# Reading an antibody interface with a barstar domain-containing protein

The starting design is an antibody Fv that sits mainly on a loop of its target, a barstar (barnase inhibitor) domain-containing protein from Bacillales. All structures and binding outcomes here are computed predictions rather than measurements.

Target, possibly one domain of the full protein: MKRRSCKAIIEWDKDPSLFPVNEWLRDIVVNFGKIENNRFYGDTWTVLVKVNKLIDDAWNTEADVAFIVDEAPWHLLEAGFSFNLWAGRDIATVRIL

Starting design: VH: QVQLQESGPGLVKPSETLSLTCTVSGFDIRKAAIHWVRQAPGKGLEWLGVIGGDGSTFYNTPFTSRLTISVDTSKNQFSLKLSSVTAADTAVYYCARGGGYAIEHWGQGTLVTVSS VL: EIVLTQSPDFQSVTPKEKVTITCRASQSVENPLHWYQQKPDQSPKLLIKHATTLVSGIPSRFSGSGSGTDFTLTINSLEAEDAATYYCQQSLSFPWTFGQGTKLEIK

Backbone model:
């Protein structure tokens, strides 16, 4: 069985060519609450990201995104939903397809 | 306005370390990918490696034991060091800014000759 | 690693003729395949990105085609200024690789 995932467009805040294509990137989180002074005020969830390809010059990529646990808020990952990826700082914006 | 300029000694003796600097301007280096590419006289282009502004690197396989690429964001500088050089390392060395999987902006290159 | 093999290595061409240069990859690349022009004593210059996308400011006589393992750069009415060496390059996977180059001369 393949990993449960959602299709997304990700706009990166850095050159995405630094990431391996078609491999799951690790150590990325999302917090749907508030992040202030590197403190997380809501639940933090690990997000796995697999970059499939670059689609424009604004550093937009096609990607798959997944949580690693069934308890994560999968119900929020509906078409049009957007959120930020965090790895020490905001590194990208995700839009679910 | 993107600018990249390589600089270095021009001549290096065999077995010593080749050191180059790439000074950049016109873009946010913390977000960029900088590639190093060399070209031996009369030969093709050879990709050496890449560095992100956060210091993350990937080196081409033949160079993993000899090559170090680094960044100093406070100086807008990227550096290349290649240890234990031989005549086979004589080449024009380029630094270049990546542009989403292509290499879009190239420096003018600097020739390094390895000779005793 | 992905090996790129260009053909031909060298070609002498009459102005105004159509020129075709091929690049064959040792495994499928899909579209992160790029073409560069390098004139004597100059830095490489990006011509085509992602197999088919012409870079802004590059003359329209240049075009790219192909996908998977077989790619083509076409110059559709050669000008004297197009005398140069042309390289393909893949960025699907590290290490990134270049083809060995194709040198064009004007007859």
């Amino acid at each position: 069985m393949k990993r449960r995932s959602c299709k997304a467009i990700i706009e990166w805040d850095k050159d995405p060519s630094l990431f391996p294509v078609n491999e799951w990137l690790r150590d990325i989180v999302v917090n749907f609450g508030k992040i202030e002074n590197n403190r997380f005020y809501g639940d933090t969830w690990t997000v796995l990201v697999k970059v499939n390809k670059l689609i424009d010059d604004a550093w937009n990529t096609e990607a798959d995104v997944a949580f690693i646990v069934d308890e994560a808020p999968w119900h929020l990952l509906e078409a049009g939903f957007s959120f930020n990826l965090w790895a020490g700082r905001d590194i990208a914006t995700v839009r679910i397809l | 306005q993107v600018q990249l300029q390589e600089s270095g000694p021009g001549l290096v003796k065999p077995s010593e370390t080749l050191s180059l600097t790439c000074t950049v301007s016109g873009f946010d280096i913390r977000k960029a990918a900088i590639h190093w590419v060399r070209q031996a006289p009369g030969k093709g282009l050879e990709w050496l490696g890449v560095i992100g502004g956060d210091g993350s690197t990937f080196y081409n396989t033949p160079f993993t034991s000899r090559l170090t690429i680094s960044v100093d964001t406070s100086k807008n500088q990227f550096s290349l060091k290649l240890s234990s050089v031989t005549a086979a390392d004589t080449a024009v060395y380029y630094c270049a800014r990546g542009g989403g999987y292509a290499i879009e902006h190239w420096g003018q290159g600097t020739l390094v000759t390895v000779s005793s | 690693e992905i090996v790129l093999t260009q053909s031909p290595d060298f070609q002498s061409v009459t102005p105004k003729e159509k020129v075709t240069i091929t690049c064959r990859a040792s495994q499928s690349v899909e579209n992160p395949l790029h073409w560069y022009q390098q004139k004597p004593d100059q830095s490489p210059k990006l011509l085509i990105k992602h197999a088919t996308t012409l870079v802004s400011g590059i003359p329209s006589r240049f075009s790219g085609s192909g996908s998977g393992t077989d790619f083509t750069l076409t110059i559709n009415s050669l000008e004297a200024e197009d005398a140069a060496t042309y390289y393909c390059q893949q960025s699907l996977s590290f290490p990134w690789t270049f083809g060995q180059g194709t040198k064009l001369e004007i007859k």

Binder residues carry H: or L: for the heavy or light chain, and unprefixed residues belong to the target. Numbering runs sequentially along each chain.

In CDR-H1, H:K31 forms a salt bridge with D13, while H:A33 rests against D15 and L18. CDR-H2 puts H:V50 on L18 and pairs H:D54 with K14. In CDR-H3, the H:G100 backbone hydrogen-bonds to D15, and H:Y101 lies across P16, S17, V21 and L54. The light chain sets L:W96 against S17 and pairs framework residue L:K49 with D57.

Each variant is built on and compared with the working design, meaning the best so far.

## 1. H:K31→V

H:K31→V is a poorer predicted binder than the starting design. The lysine lies along D13 and K14, pairs with the D13 carboxylate and shares a backbone hydrogen bond with D15. Valine is short, branched and uncharged, so lost reach and charge are plausible causes, though the variant has no reliable pose to confirm this.

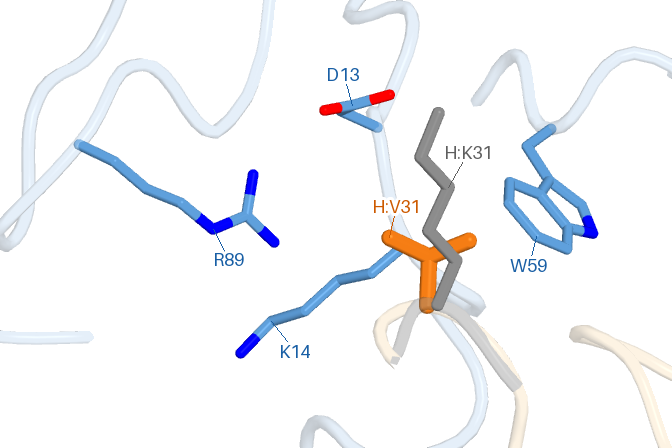
H:K31→V overlaid on the earlier pose, with the old side chain gray, the new one orange and target residues D13, K14, W59 and R89 blue. Here and below, any dashes link polar atoms that lie close in one sampled model; the text counts only contacts that most of the models share.

## 2. H:G98→A + H:G100→E

Together, H:G98→A + H:G100→E give a poorer predicted binder. Originally H:G98 only grazes D15, while H:G100 bonds to it through the backbone. The new placement is uncertain. Glutamate may be repelled by D15 and D57, or replacing glycines may strain CDR-H3, and neither substitution can be blamed alone.

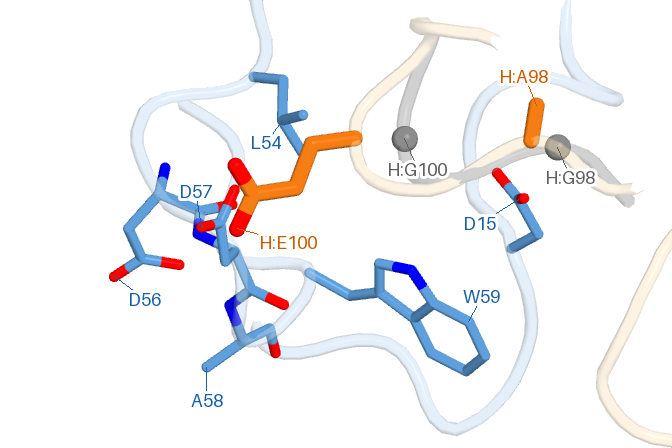
H:G98→A + H:G100→E overlaid on the earlier pose, near D15, D56, D57 and W59.

## 3. H:G100→S

H:G100→S also yields a poorer predicted binder. Serine could in principle preserve the backbone bond to D15, but the complex is too uncertain to tell. A penalty for so small a side chain suggests that the loop benefits from glycine's conformational freedom here.

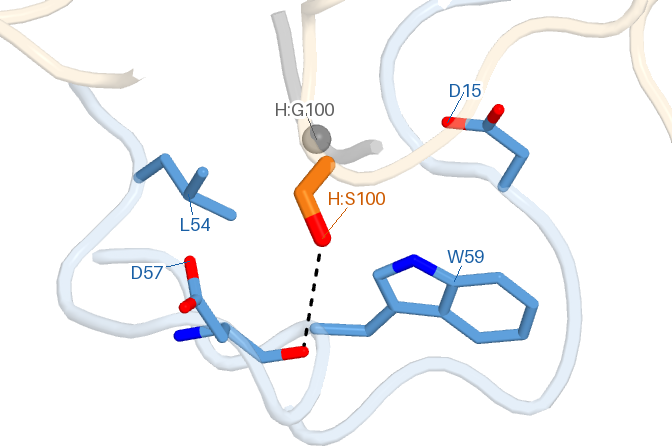
H:G100→S with D15, L54, D57 and W59.

## 4. H:Y101→K

With H:Y101→K, the Fv is a poorer predicted binder. Tyrosine covers P16, S17, V21 and L54 and hydrogen-bonds to the P16 backbone. No dependable pose emerges with lysine, whose slim, charged side chain is probably a bad substitute for a broad ring on this largely nonpolar patch.

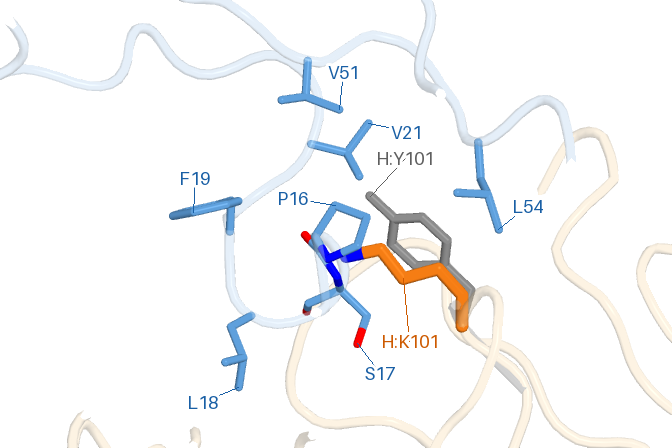
H:Y101→K overlaid on the earlier pose, among P16, S17, V21 and L54.

## 5. H:G99→A

H:G99→A makes a poorer predicted binder. The glycine has only marginal contact with D15, and the alanine variant cannot be placed with confidence, so the contacts do not explain the result. Alanine may cost flexibility while offering no polar interaction in return.

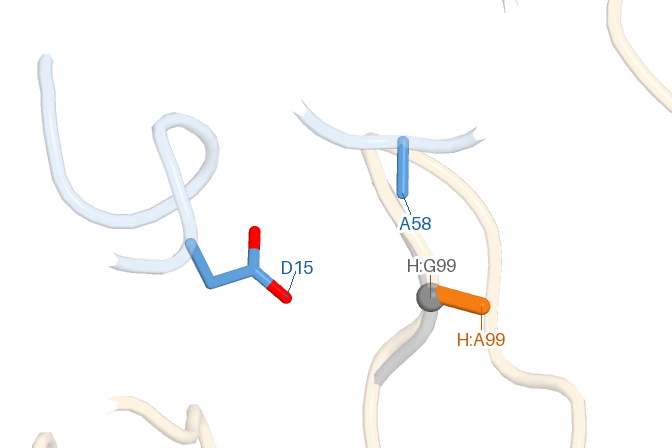
H:G99→A beside D15 and A58.

## 6. H:G52→M

The H:G52→M variant is a poorer predicted binder, leaving the start as the working design. Glycine just brushes L18, and methionine's position is unresolved. Although a hydrophobic side chain might suit L18, this one may be too long, and it offers no charge to nearby K14.

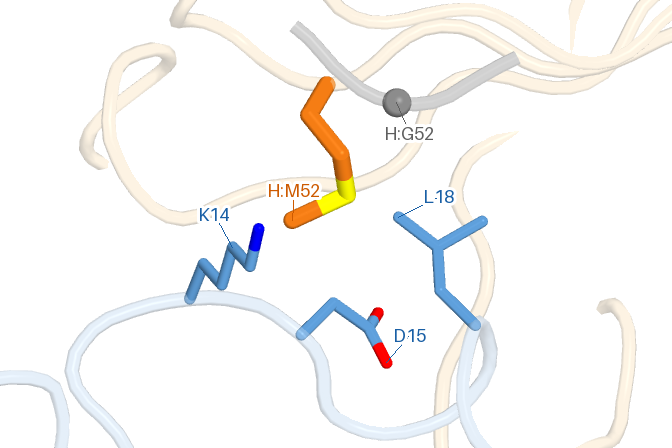
H:G52→M with K14, D15 and L18.

## 7. H:G52→D

H:G52→D is a far better predicted binder and becomes the working design. Where glycine hardly reached L18, aspartate packs against it and forms a salt bridge with K14. A short acid seems well matched to a site where a lysine adjoins a leucine.

The surrounding interface adjusts too. H:D54 gains a salt bridge with R89, H:Y101 hydrogen-bonds to the F19 backbone, and L18 meets L:F94 while losing H:A33. The size of the gain may reflect this wider settling as well as the new charge pair.

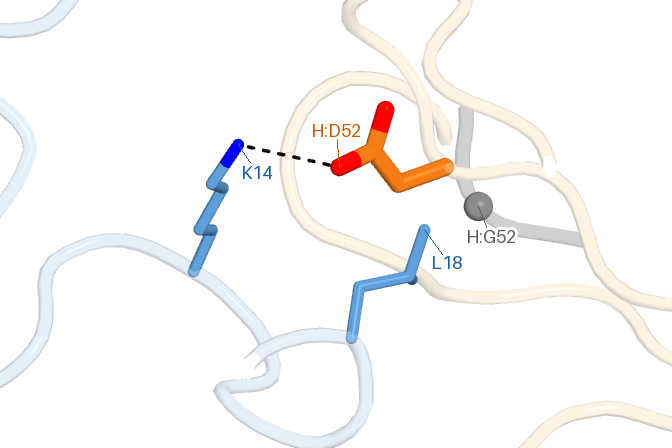
H:G52→D beside K14 and L18.

## 8. H:K31→W + L:H50→Y

H:K31→W + L:H50→Y produces a far poorer predicted binder. In the working design, H:K31 retains its earlier contacts and also lies against W59, while L:H50 touches L54. The variant has no trustworthy pose. Tryptophan cannot pair with D13 as lysine does, and tyrosine may crowd L54, but this comparison cannot separate the effects.

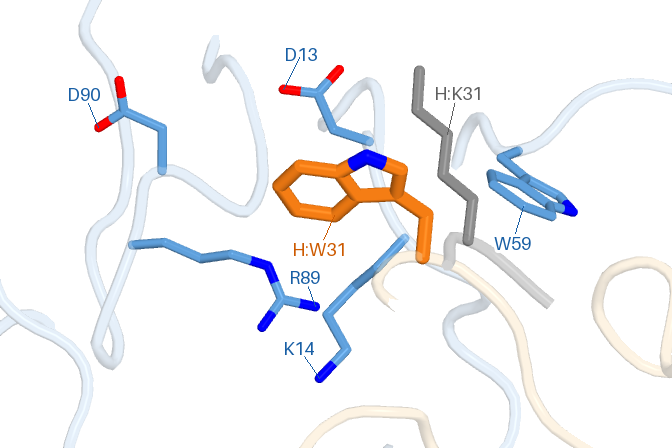
H:K31→W with D13, K14, W59 and R89.

## 9. L:N31→E

L:N31→E is a comparable predicted binder and is not carried forward. Asparagine and glutamate alike only skim K53. No salt bridge appears, which suggests that placing an opposite charge nearby achieves little at this edge of the interface.

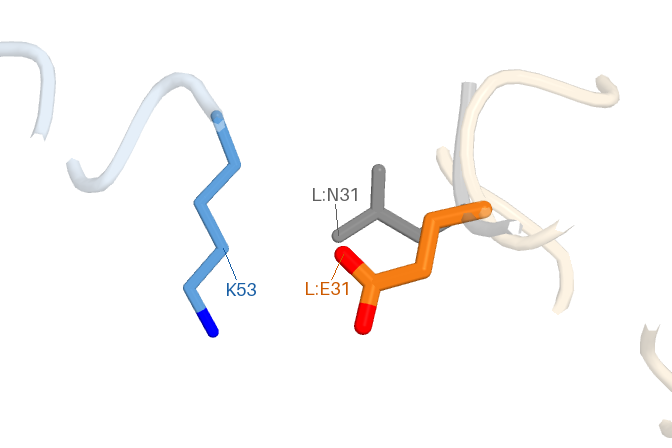
L:N31→E near K53.

## 10. H:D52→E + L:L92→W

Combining H:D52→E + L:L92→W gives a poorer predicted binder. Locally, little seems amiss: glutamate keeps the K14 salt bridge and L18 contact, and tryptophan retains V21 while reaching N22. However, H:D54 loses its salt bridges with K14 and R89. The longer acid may disturb that network, although a contribution from the tryptophan cannot be excluded.

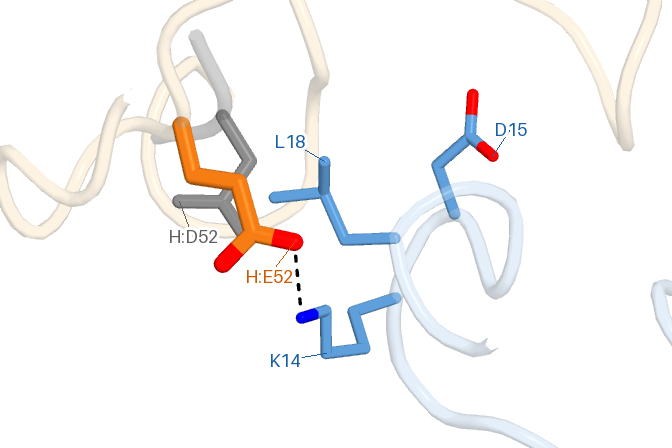
H:D52→E with K14, D15 and L18.

## 11. H:G99→N

H:G99→N gives a better predicted binder and joins H:D52 in the working design. A glancing contact with D15 becomes a hydrogen bond from the binder's backbone, and the asparagine also hydrogen-bonds to W59. Nearby, H:Y101 gains a backbone hydrogen bond to S17.

A polar amide may repay the loss of glycine's flexibility in a way that alanine's methyl cannot. Alanine was tried before H:D52 was present, however, so that comparison is imperfect.

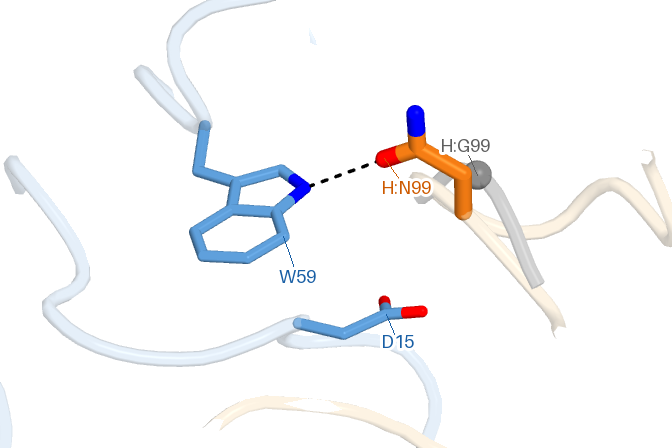
H:G99→N beside D15 and W59.

## 12. H:K31→W

On its own, H:K31→W is a far poorer predicted binder. Lysine's fit against D13, K14 and W59 gives way to an unreliable pose, so tryptophan is damaging even without L:H50→Y. Taken with the valine result, this suggests that the site favors a slender, positively charged side chain over hydrophobic surface alone.

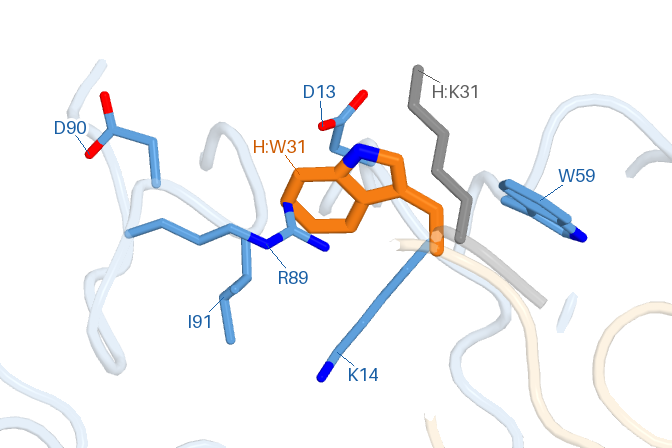
H:K31→W overlaid on the earlier pose, near D13, K14, W59 and R89.

## 13. L:F94→A

L:F94→A leaves the Fv a poorer predicted binder. The phenylalanine ring rests on L18 and P20, whereas alanine makes no consistent contact with the target. The likely cost is the loss of nonpolar cover over this part of the loop.

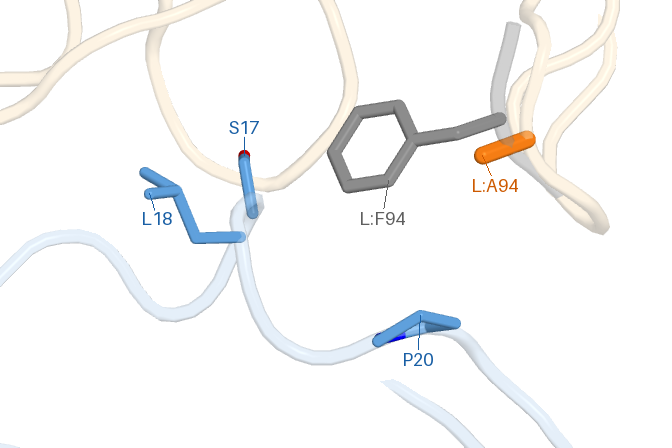
L:F94→A with S17, L18 and P20.

## 14. H:G100→H + L:L92→N

H:G100→H + L:L92→N is a poorer predicted binder. Histidine preserves the backbone bond to D15, adds packing against L54, D57 and W59, and hydrogen-bonds to the D56 backbone. Meanwhile, asparagine trades leucine's packing on V21 for faint contact with P20, V21 and N22.

Added contacts evidently do not guarantee improvement. Strain from replacing glycine, reduced cover on V21, or both could outweigh them.

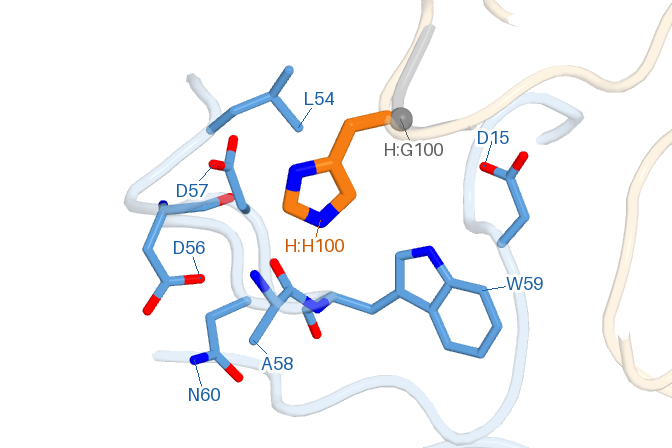
H:G100→H among D15, L54, D56, D57 and W59.

## 15. H:K31→D + H:N99→R

With H:K31→D + H:N99→R, the design is a far poorer predicted binder. Aspartate keeps the contacts with K14 and W59 and the backbone bond to D15, but leaves D13 and pairs with R89. H:R30 also gains a backbone hydrogen bond to R89. The new H:R99 keeps its backbone bond to D15 but loses the hydrogen bond to W59, and H:Y101 loses its bond to S17.

The R89 interactions apparently fail to offset these losses, though each substitution's share is unknown.

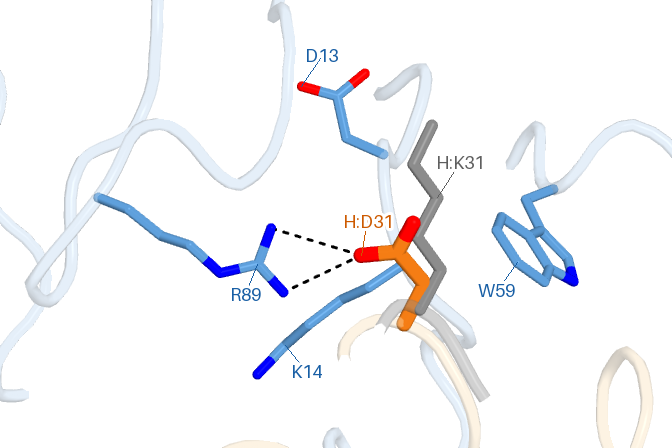
H:K31→D with D13, K14, W59 and R89.

## 16. L:P32→L + L:L92→N

L:P32→L + L:L92→N makes a better predicted binder, and both substitutions enter the working design. Proline had no lasting target contact, but L:L32 packs against V21 as L:N92 withdraws to the fringe of P20 and V21. Elsewhere, H:F58 settles onto L18 and L:E30 hydrogen-bonds to N22.

In effect, a different light-chain loop now supplies the leucine for V21. That may explain why L:L92→N is accommodated here, whereas variant 14 offered no replacement. Neither substitution is tested alone, so the gain belongs to the pair.

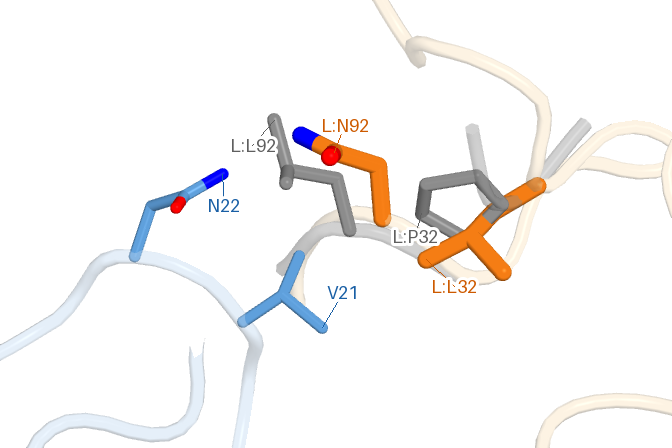
L:P32→L + L:L92→N beside V21 and N22.

## 17. H:R30→G + L:E30→S

H:R30→G + L:E30→S is about as good a predicted binder as the working design, which stays unchanged. Glycine loses the backbone hydrogen bond to R89 and scarcely meets that residue, while serine gives up the bond to N22. These peripheral bonds seem to contribute little, perhaps because water can satisfy the same groups.

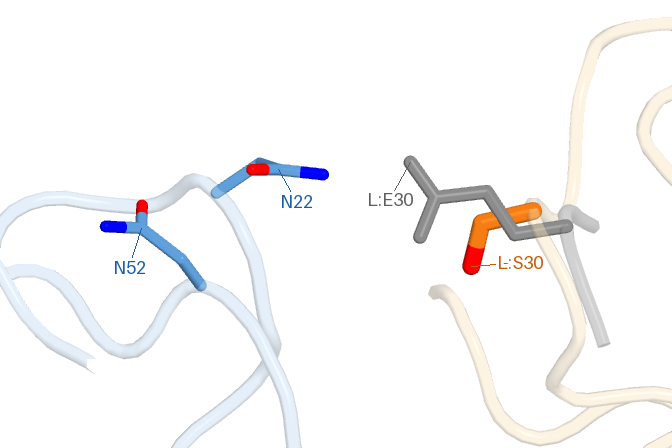
L:E30→S near N22 and N52.

## The best design and what the target favors

Variant 16 is the best overall and a far better predicted binder than the start. It carries H:G52→D + H:G99→N + L:P32→L + L:L92→N.

Final design: VH: QVQLQESGPGLVKPSETLSLTCTVSGFDIRKAAIHWVRQAPGKGLEWLGVIDGDGSTFYNTPFTSRLTISVDTSKNQFSLKLSSVTAADTAVYYCARGNGYAIEHWGQGTLVTVSS VL: EIVLTQSPDFQSVTPKEKVTITCRASQSVENLLHWYQQKPDQSPKLLIKHATTLVSGIPSRFSGSGSGTDFTLTINSLEAEDAATYYCQQSNSFPWTFGQGTKLEIK

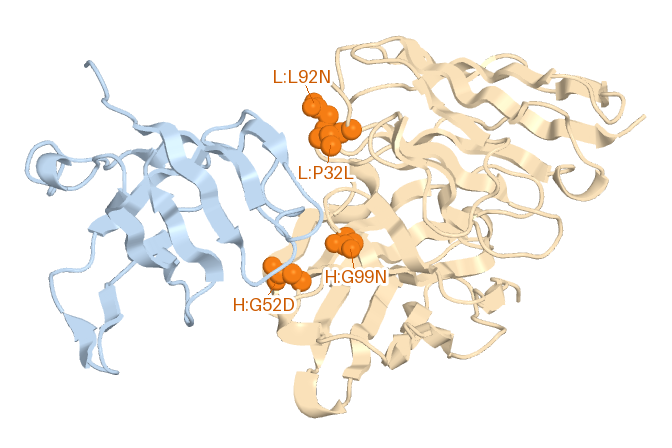
The final complex, with the target pale blue, the binder pale orange and side chains that differ from the start shown as orange spheres.

The predictions favor a binder that follows the changing chemistry of the loop from D13 to V21. At its charged end, that means lysine at H:31 for D13 and short acids at H:52 and H:54 for K14, with H:D54 also reaching R89. Around D15, they favor backbone hydrogen bonds from CDR-H1 and CDR-H3, with asparagine at H:99 engaging W59 and glycine retained at H:100.

The more nonpolar stretch suits rings and aliphatic side chains: tyrosine at H:101 across P16, V21 and L54, phenylalanine at L:94 over L18 and P20, and a leucine against V21, best supplied here by L:L32 alongside L:N92.

The predictions argue against replacing H:K31 or H:G100, putting methionine at H:52 or alanine at H:99, and removing the rings of H:Y101 or L:F94. Lengthening the acid at H:52 is also suspect, though seen only in combination. The peripheral substitutions tried at H:30, L:30 and L:31 make little predicted difference.